# Designing a nanobody against phosphocarrier protein HPr

The target was phosphocarrier protein HPr from Bacillaceae, or possibly one domain of it. Its binding site comprised two helical stretches and their adjoining loops.

Target sequence: MESTEHFSIAQNFSSKKVFQLVSVANQFESNILIELNEKKLNAKSLLSVGMLHGLNGRICVHAEGTDSKTALHELKRICLD

Starting nanobody: EVQLVESGGGLVQPGGSLRLSCAASGFTFTSDDIIGWVRRAPGKGEELVAYILLGSGETWYADSVKGRFTISADISKNTAYLQMNSLRVEDTAVYYCARFSDGYGGGGDLYYWGQGTLVTVSS

A model of the two together, with the target as the first chain:
């Protein structure tokens, strides 16, 4: 199963948000990619997601797996919170 | 010149213990910092293991290590630690520490990675 969400982030990603995003993504079985400004980032990798630190803009989150819809829902909640 | 240096890795038997260190050089840890440990195992992607918010002391652990690993930091020594107890073969990985700061809103240059330290758990 694949699921995709598009949404906008108005406020810059804080350090805490980066860690929260990675920690939650790792609780899901799905493979999860975050796309911002043509960068494709593995949501389970702190090295990757760390590149969002201090950035904002339109993002696209792709998830593939049996829990992909739940994963996207939780990640969107964290990004918009 | 700015770097994080991991140490303390090695070969241990299952059930054993190791203490990893992550020392800052060229800068100092502050209360605005978050220090995390990540690991990369053969054939697996990166896994965030634990992190600590230096300002509040708040910690977080992955379910795979809860109750066995403890993260801590000594700001006066510019060093963070990961105490690993009851080690399992599945804990075999290269462990990296990372530092992020909320003092500024910038990207990239506000975080650092070390070169990693290898932990091998094998009988």
């Amino acid at each position: 199963m694949e699921s995709t969400e598009h949404f906008s982030i108005a406020q810059n990603f804080s350090s805490k948000k980066v860690f929260q995003l990675v920690s939650v993504a790792n609780q899901f079985e799905s493979n999860i990619l975050i796309e911002l400004n043509e960068k494709k980032l593995n949501a389970k990798s702190l090295l990757s997601v760390g590149m969002l630190h201090g950035l904002n803009g339109r993002i696209c989150v792709h998830a593939e797996g049996t829990d992909s819809k739940t994963a996207l829902h939780e990640l969107k909640r964290i990004c918009l919170d | 010149e700015v770097q994080l240096v991991e140490s303390g890795g090695g070969l241990v038997q299952p059930g054993g213990s190791l203490r990893l260190s992550c020392a800052a050089s060229g800068f100092t840890f502050t209360s605005d910092d978050i220090i995390g440990w990540v690991r990369r195992a053969p054939g697996k992607g990166e896994e965030l293991v634990a992190y600590i918010l230096l300002g509040s002391g708040e910690t977080w652990y992955a379910d795979s290590v809860k109750g066995r690993f403890t993260i801590s930091a000594d700001i006066s020594k510019n060093t963070a630690y990961l105490q690993m107890n009851s080690l399992r073969v599945e804990d075999t990985a290269v462990y990296y520490c990372a530092r992020f700061s909320d003092g500024y809103g910038g990207g990239g240059d506000l975080y650092y990675w070390g070169q990693g330290t290898l932990v091998t758990v094998s009988s």

On HPr, the site lay within Ser14 to Gln27 and Lys44 to His53. Numbering is sequential along each chain, without an antibody scheme, and all replacements were in the nanobody. Every structure and effect on binding here was computed rather than measured, and is at most a plausible estimate.

## 1. p.Asp102Glu and p.Gly106Leu

In CDR3, Asp102 touched HPr Ser14 and hydrogen-bonded to Ser15, while the Gly106 backbone bonded to HPr His53. Replacing both was predicted to diminish binding sharply. The complex could not be modelled reliably; a longer acid or a less flexible loop may have disrupted those bonds.

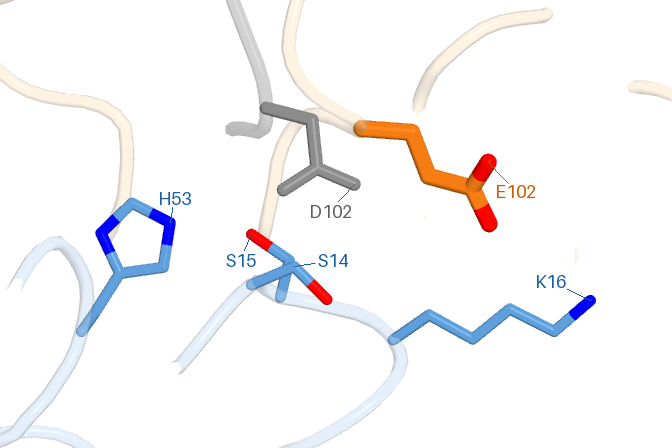
The p.Asp102Glu replacement, with the old side chain gray, the new one orange, and HPr Ser14, Ser15, Lys16 and His53 blue. These views use one predicted model apiece and draw its polar contacts as dashes; some don't hold up in repeat predictions, and the text doesn't count them.

## 2. p.Asp102Thr

This design changed only Asp102, which bonded to both the side chain and backbone of HPr Ser15. Predicted binding diminished greatly. No dependable arrangement emerged, and neutral, branched threonine probably could not reproduce the carboxylate's hydrogen bonds.

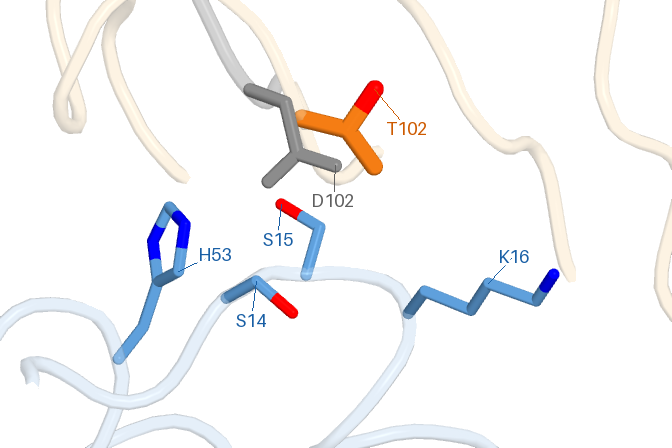
The p.Asp102Thr variant laid onto the earlier pose, beside HPr Ser14, Ser15, Lys16 and His53.

## 3. p.Ala98Leu and p.Ser101Tyr

Ala98 grazed HPr Leu46, and the Ser101 backbone bonded to HPr Ser15. Enlarging both CDR3 residues was predicted to diminish binding severely. The new contacts were uncertain, but either side chain could have crowded the interface.

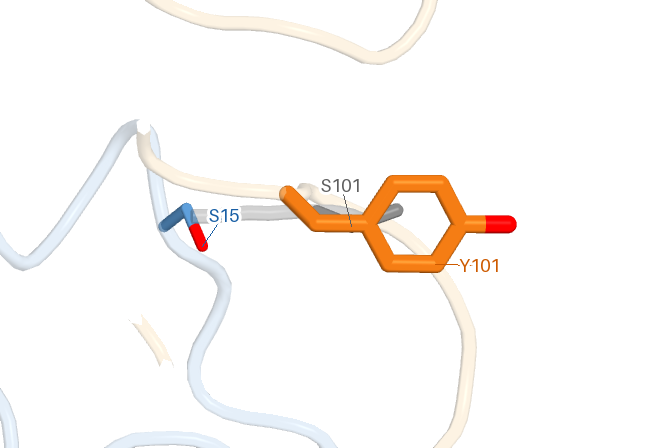
The p.Ser101Tyr replacement near HPr Ser15.

## 4. p.Leu110Gly

Leu110 in CDR3 only brushed HPr His53. Glycine was predicted to boost binding, making this the best design so far. Gly110 remained marginal to the interface, but neighbouring Tyr111 gained a hydrogen bond to the backbone of HPr Leu47. Extra flexibility may have let the loop settle differently.

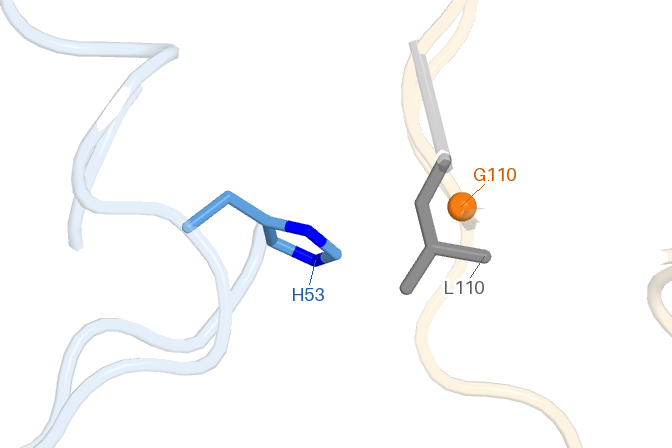
The p.Leu110Gly replacement near HPr His53.

## 5. p.Asp102Ala and p.Tyr111Ala

Asp102 now bonded to HPr His53 as well as Ser15, while Tyr111 met HPr Leu47 and Gly50. The double alanine design was predicted to diminish binding greatly. It could not be placed with confidence, plausibly because it lost both polar anchoring and aromatic surface.

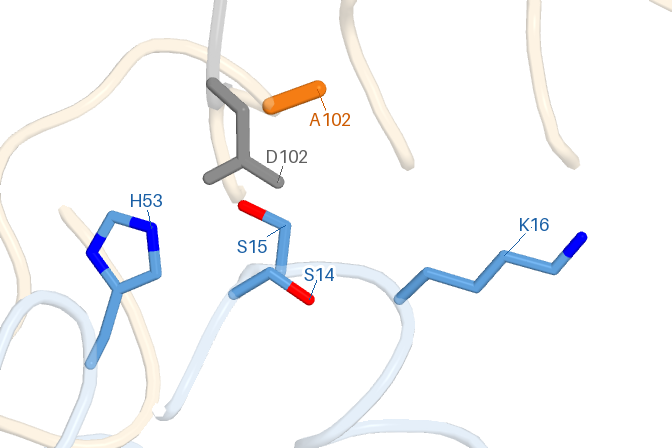
The p.Asp102Ala replacement overlaid on the earlier pose, with HPr Ser14, Ser15, Lys16 and His53.

## 6. p.Phe100Ala and p.Tyr111Phe

Phe100 in CDR3 lay against HPr Val18, Phe19, Leu46, Gly50 and His53, and Tyr111 bonded to the HPr Leu47 backbone. A large boost in binding was predicted, and both replacements were kept.

Ala100 touched HPr Ser15, while Phe111 covered HPr Leu46, Leu47 and Gly50. The nanobody's Leu48 lost contact with HPr Phe19, and its Ser101 lost the bond to HPr Ser15. Removing one ring and the other's hydroxyl may have improved the fit to this nonpolar patch, although this design could not separate their contributions.

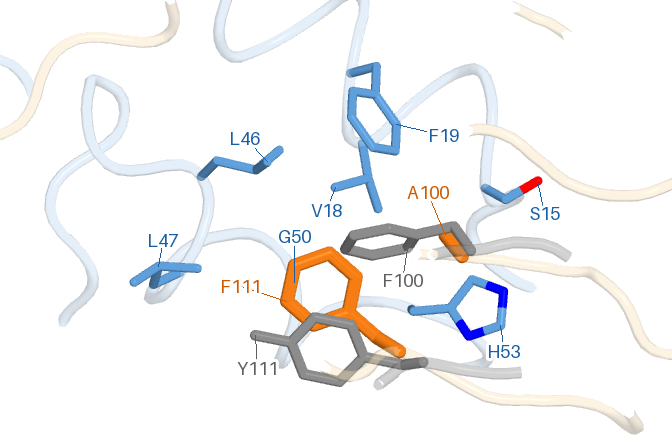
The p.Phe100Ala and p.Tyr111Phe replacements among HPr Ser15, Phe19, Leu46, Leu47 and Gly50.

## 7. p.Tyr51Lys and p.Asp102Arg

Tyr51 in CDR2 rested on HPr Phe19, and Asp102 bonded to HPr Ser15 and His53. Introducing two positive charges was predicted to diminish binding steeply. The geometry was unresolved, but lysine removed an aromatic partner, and arginine's side chain could not accept hydrogen bonds as aspartate's did; either might have mattered.

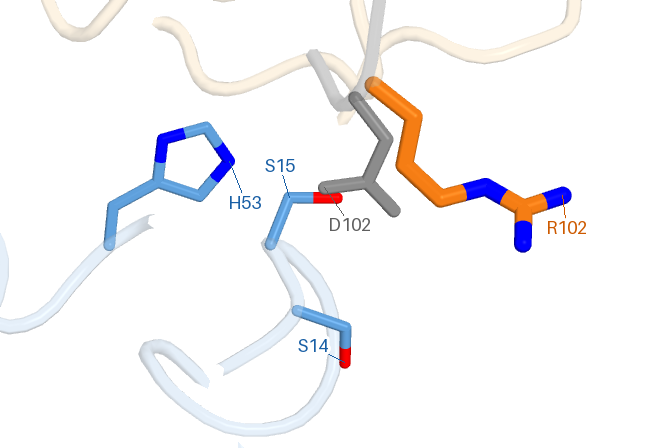
The p.Asp102Arg replacement superimposed on the earlier pose, near HPr Ser14, Ser15 and His53.

## 8. p.Leu53His and p.Ser101Thr

Leu53 in CDR2 contacted HPr Lys16, while the Ser101 backbone now bonded to HPr His53. Predicted binding was much diminished relative to the best design so far. No trustworthy complex resulted. Threonine's branch may have distorted CDR3, though the new histidine could also have contributed.

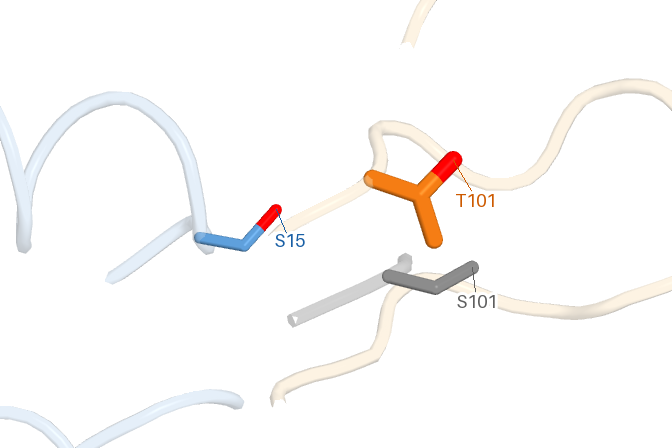
The p.Ser101Thr replacement beside HPr Ser15.

## 9. p.Ala100Gln

Ala100 sat against HPr Ser15. Glutamine was predicted to diminish binding, so alanine stayed. Gln100 retained that contact, reached HPr His53 and bonded to the Gly50 backbone, while nanobody Glu58 gained a salt bridge to HPr Lys16. These gains did not explain the outcome; burying a polar amide may have cost more than they returned.

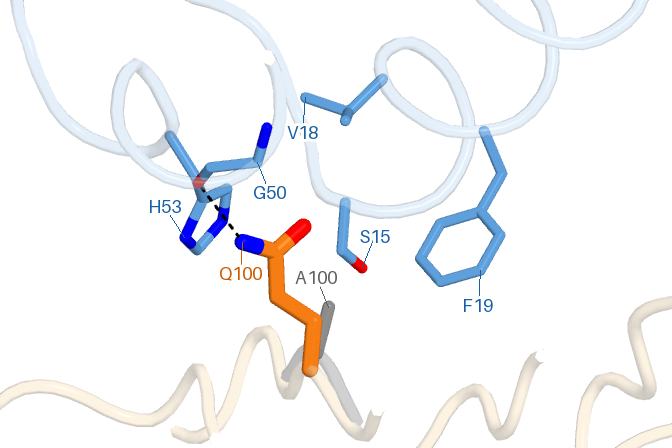
The p.Ala100Gln replacement among HPr Ser15, Val18, Phe19, Gly50 and His53.

## 10. p.Ser31Gly

Ser31 in CDR1 had no persistent contact with HPr. Predicted binding was essentially unchanged, and the replacement was not kept. Glycine made no lasting contact either, consistent with a position outside the interface.

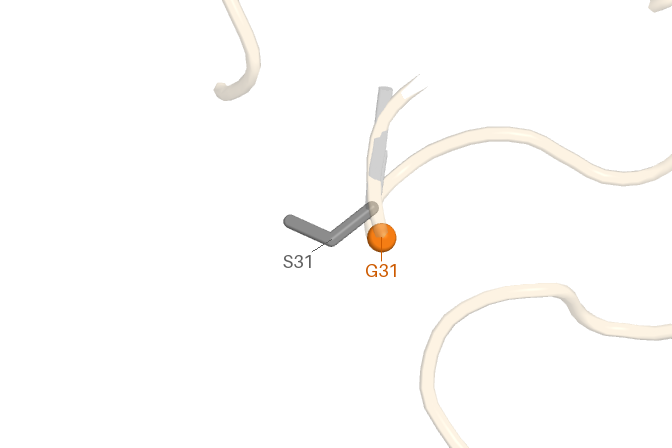
The p.Ser31Gly replacement, with no HPr residue near enough to draw.

## 11. p.Tyr51Pro and p.Asp102Glu

Tyr51 leaned on HPr Phe19, and Asp102 engaged HPr Ser14, Ser15 and His53. This pair was predicted to diminish binding heavily. The nanobody's placement was uncertain. Proline may have disturbed the strand while removing the ring, and glutamate may have overreached aspartate's partners.

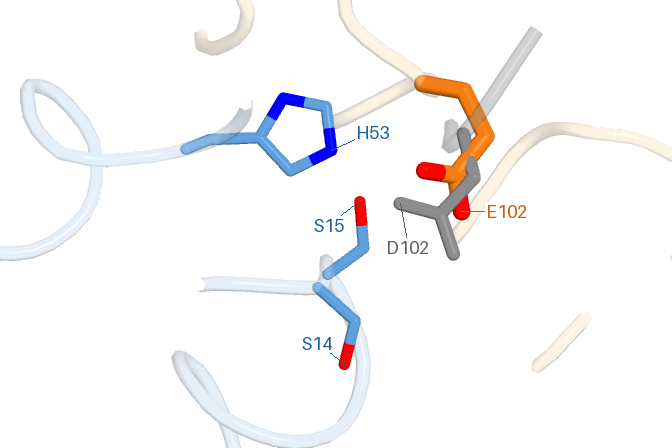
The p.Asp102Glu replacement near HPr Ser14, Ser15 and His53.

## 12. p.Ala100Tyr and p.Phe111Leu

Ala100 touched HPr Ser15, and Phe111 spanned HPr Leu46, Leu47 and Gly50. Binding was predicted to diminish greatly. No reliable contacts could be assigned. Renewed bulk at 100, loss of the flat ring at 111, or both might have spoiled the fit.

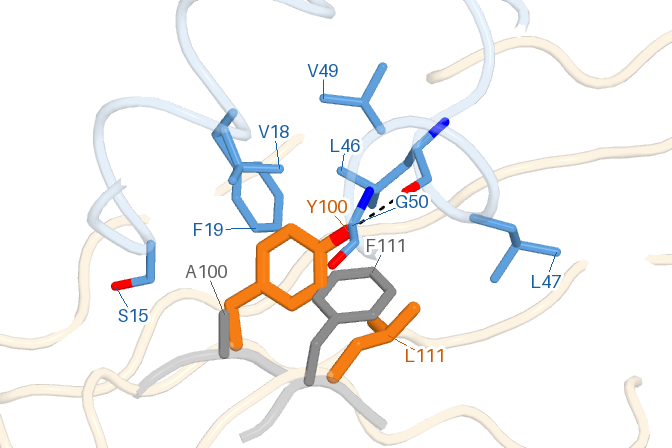
The p.Ala100Tyr and p.Phe111Leu replacements near HPr Ser15, Phe19, Leu46, Leu47 and Gly50.

## 13. p.Ile34Phe and p.Leu53Asp

Ile34 in CDR1 contacted HPr Ser15, Lys16 and Phe19, and nanobody Leu53 touched the same lysine. Together, the replacements were predicted to boost binding, and both were carried forward.

Phe34 kept isoleucine's partners, whereas Asp53 made no stable contact. The Ser101 and Asp102 backbones gained bonds to HPr Ser15, and framework Trp113 reached HPr Met51. The larger ring may have filled the space beside HPr Phe19 better. Aspartate might have been attracted to HPr Lys16 from a distance, but no salt bridge appeared, and neither replacement was tested alone.

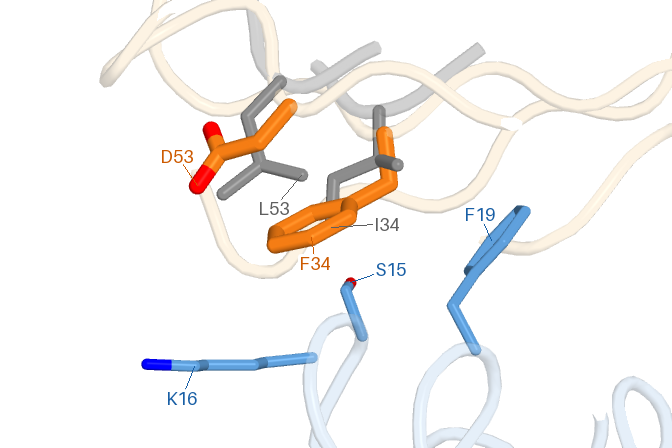
The p.Ile34Phe and p.Leu53Asp replacements beside HPr Ser15, Lys16 and Phe19.

## 14. p.Ser101Thr and p.Phe111Asn

The Ser101 backbone bonded to HPr Ser15 and His53, while Phe111 lay across HPr Leu46, Leu47, Gly50 and His53. This design was predicted to diminish binding sharply. No convincing complex formed in the model. Small, polar asparagine probably suited the leucines poorly, and threonine may have strained the loop.

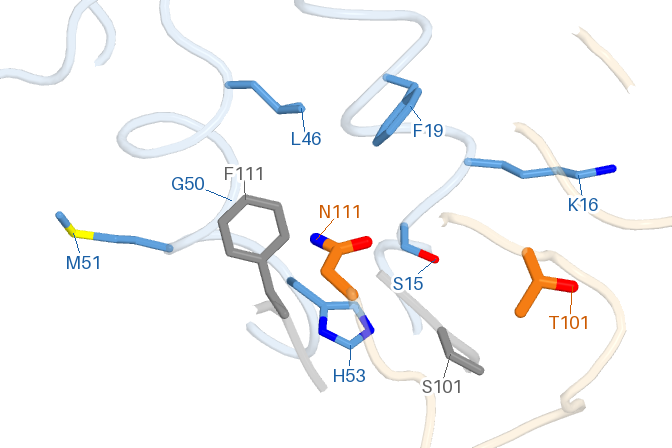
The p.Ser101Thr and p.Phe111Asn replacements near HPr Ser15, Leu46, Gly50 and His53.

## 15. p.Phe111Tyr

This replacement restored the hydroxyl to the ring covering HPr Leu46, Leu47, Gly50 and His53. That alone was predicted to diminish binding greatly. Tyr111 bonded to the HPr Leu46 backbone but retained packing only against Gly50. The Asp102 backbone bond to HPr Ser15 and the Trp113 contact with HPr Met51 disappeared. Satisfying the hydroxyl probably displaced the ring, suggesting that Phe111 had contributed to the gain in design 6.

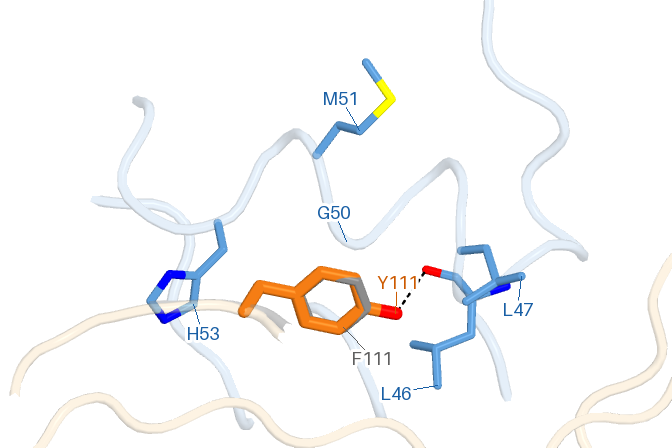
The p.Phe111Tyr replacement among HPr Leu46, Leu47, Gly50, Met51 and His53.

## 16. p.Tyr51Ala and p.Ala98Ser

Tyr51 rested against HPr Phe19 and Ser23, while Ala98 skimmed HPr Phe19, Leu46 and Leu47. Predicted binding diminished severely. The pose was unreliable, perhaps because the aromatic contact was gone or a hydroxyl now faced nonpolar residues.

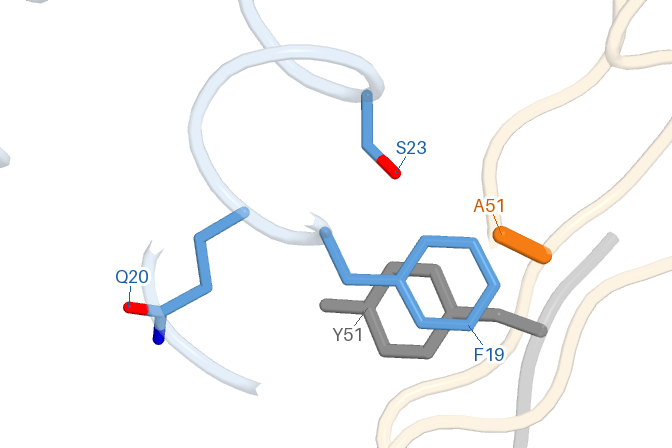
The p.Tyr51Ala replacement near HPr Phe19, Gln20 and Ser23.

## The final design and what HPr favored

Design 13 was the best overall and was predicted to boost binding greatly over the start. It carried p.Ile34Phe, p.Leu53Asp, p.Phe100Ala, p.Leu110Gly and p.Tyr111Phe.

Final sequence: EVQLVESGGGLVQPGGSLRLSCAASGFTFTSDDFIGWVRRAPGKGEELVAYIDLGSGETWYADSVKGRFTISADISKNTAYLQMNSLRVEDTAVYYCARASDGYGGGGDGFYWGQGTLVTVSS

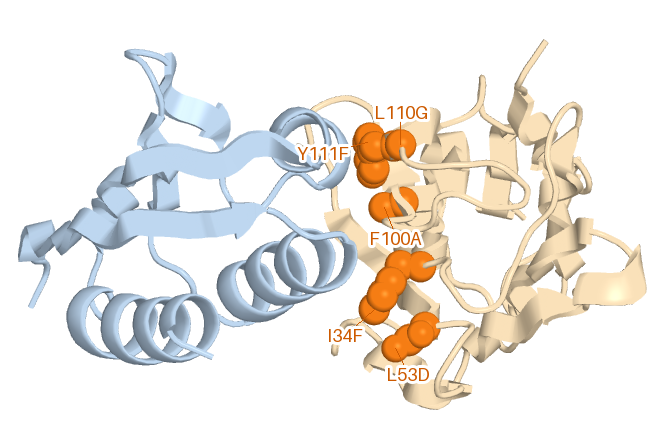
The final complex, with HPr pale blue, the nanobody pale orange, and side chains differing from the start as orange spheres.

The predictions favored aromatic rings at nanobody positions 34 and 51 around HPr Phe19, although these were only tested in paired replacements. Clearer preferences were phenylalanine at 111, over HPr Leu46, Leu47 and Gly50, and aspartate at 102, bonded to HPr Ser15 and His53. Small CDR3 residues accompanied them: Ala98, Ala100, Ser101 and Gly110.

The unchanged framework completed the modelled interface. Val38 and Trp113 met the nonpolar patch around HPr Leu47, nanobody Leu48 and Trp60 touched HPr Ser23, and nanobody Glu46 bonded to HPr Ser45 and the backbone following it.

The predictions argued against replacing Asp102, adding polarity at 111 or placing glutamine at 100, and more tentatively against enlarging Ala98 or Ser101 or removing the Tyr51 ring. Around HPr Leu46 and Gly50, they favored a close nonpolar fit over additional hydrogen bonds.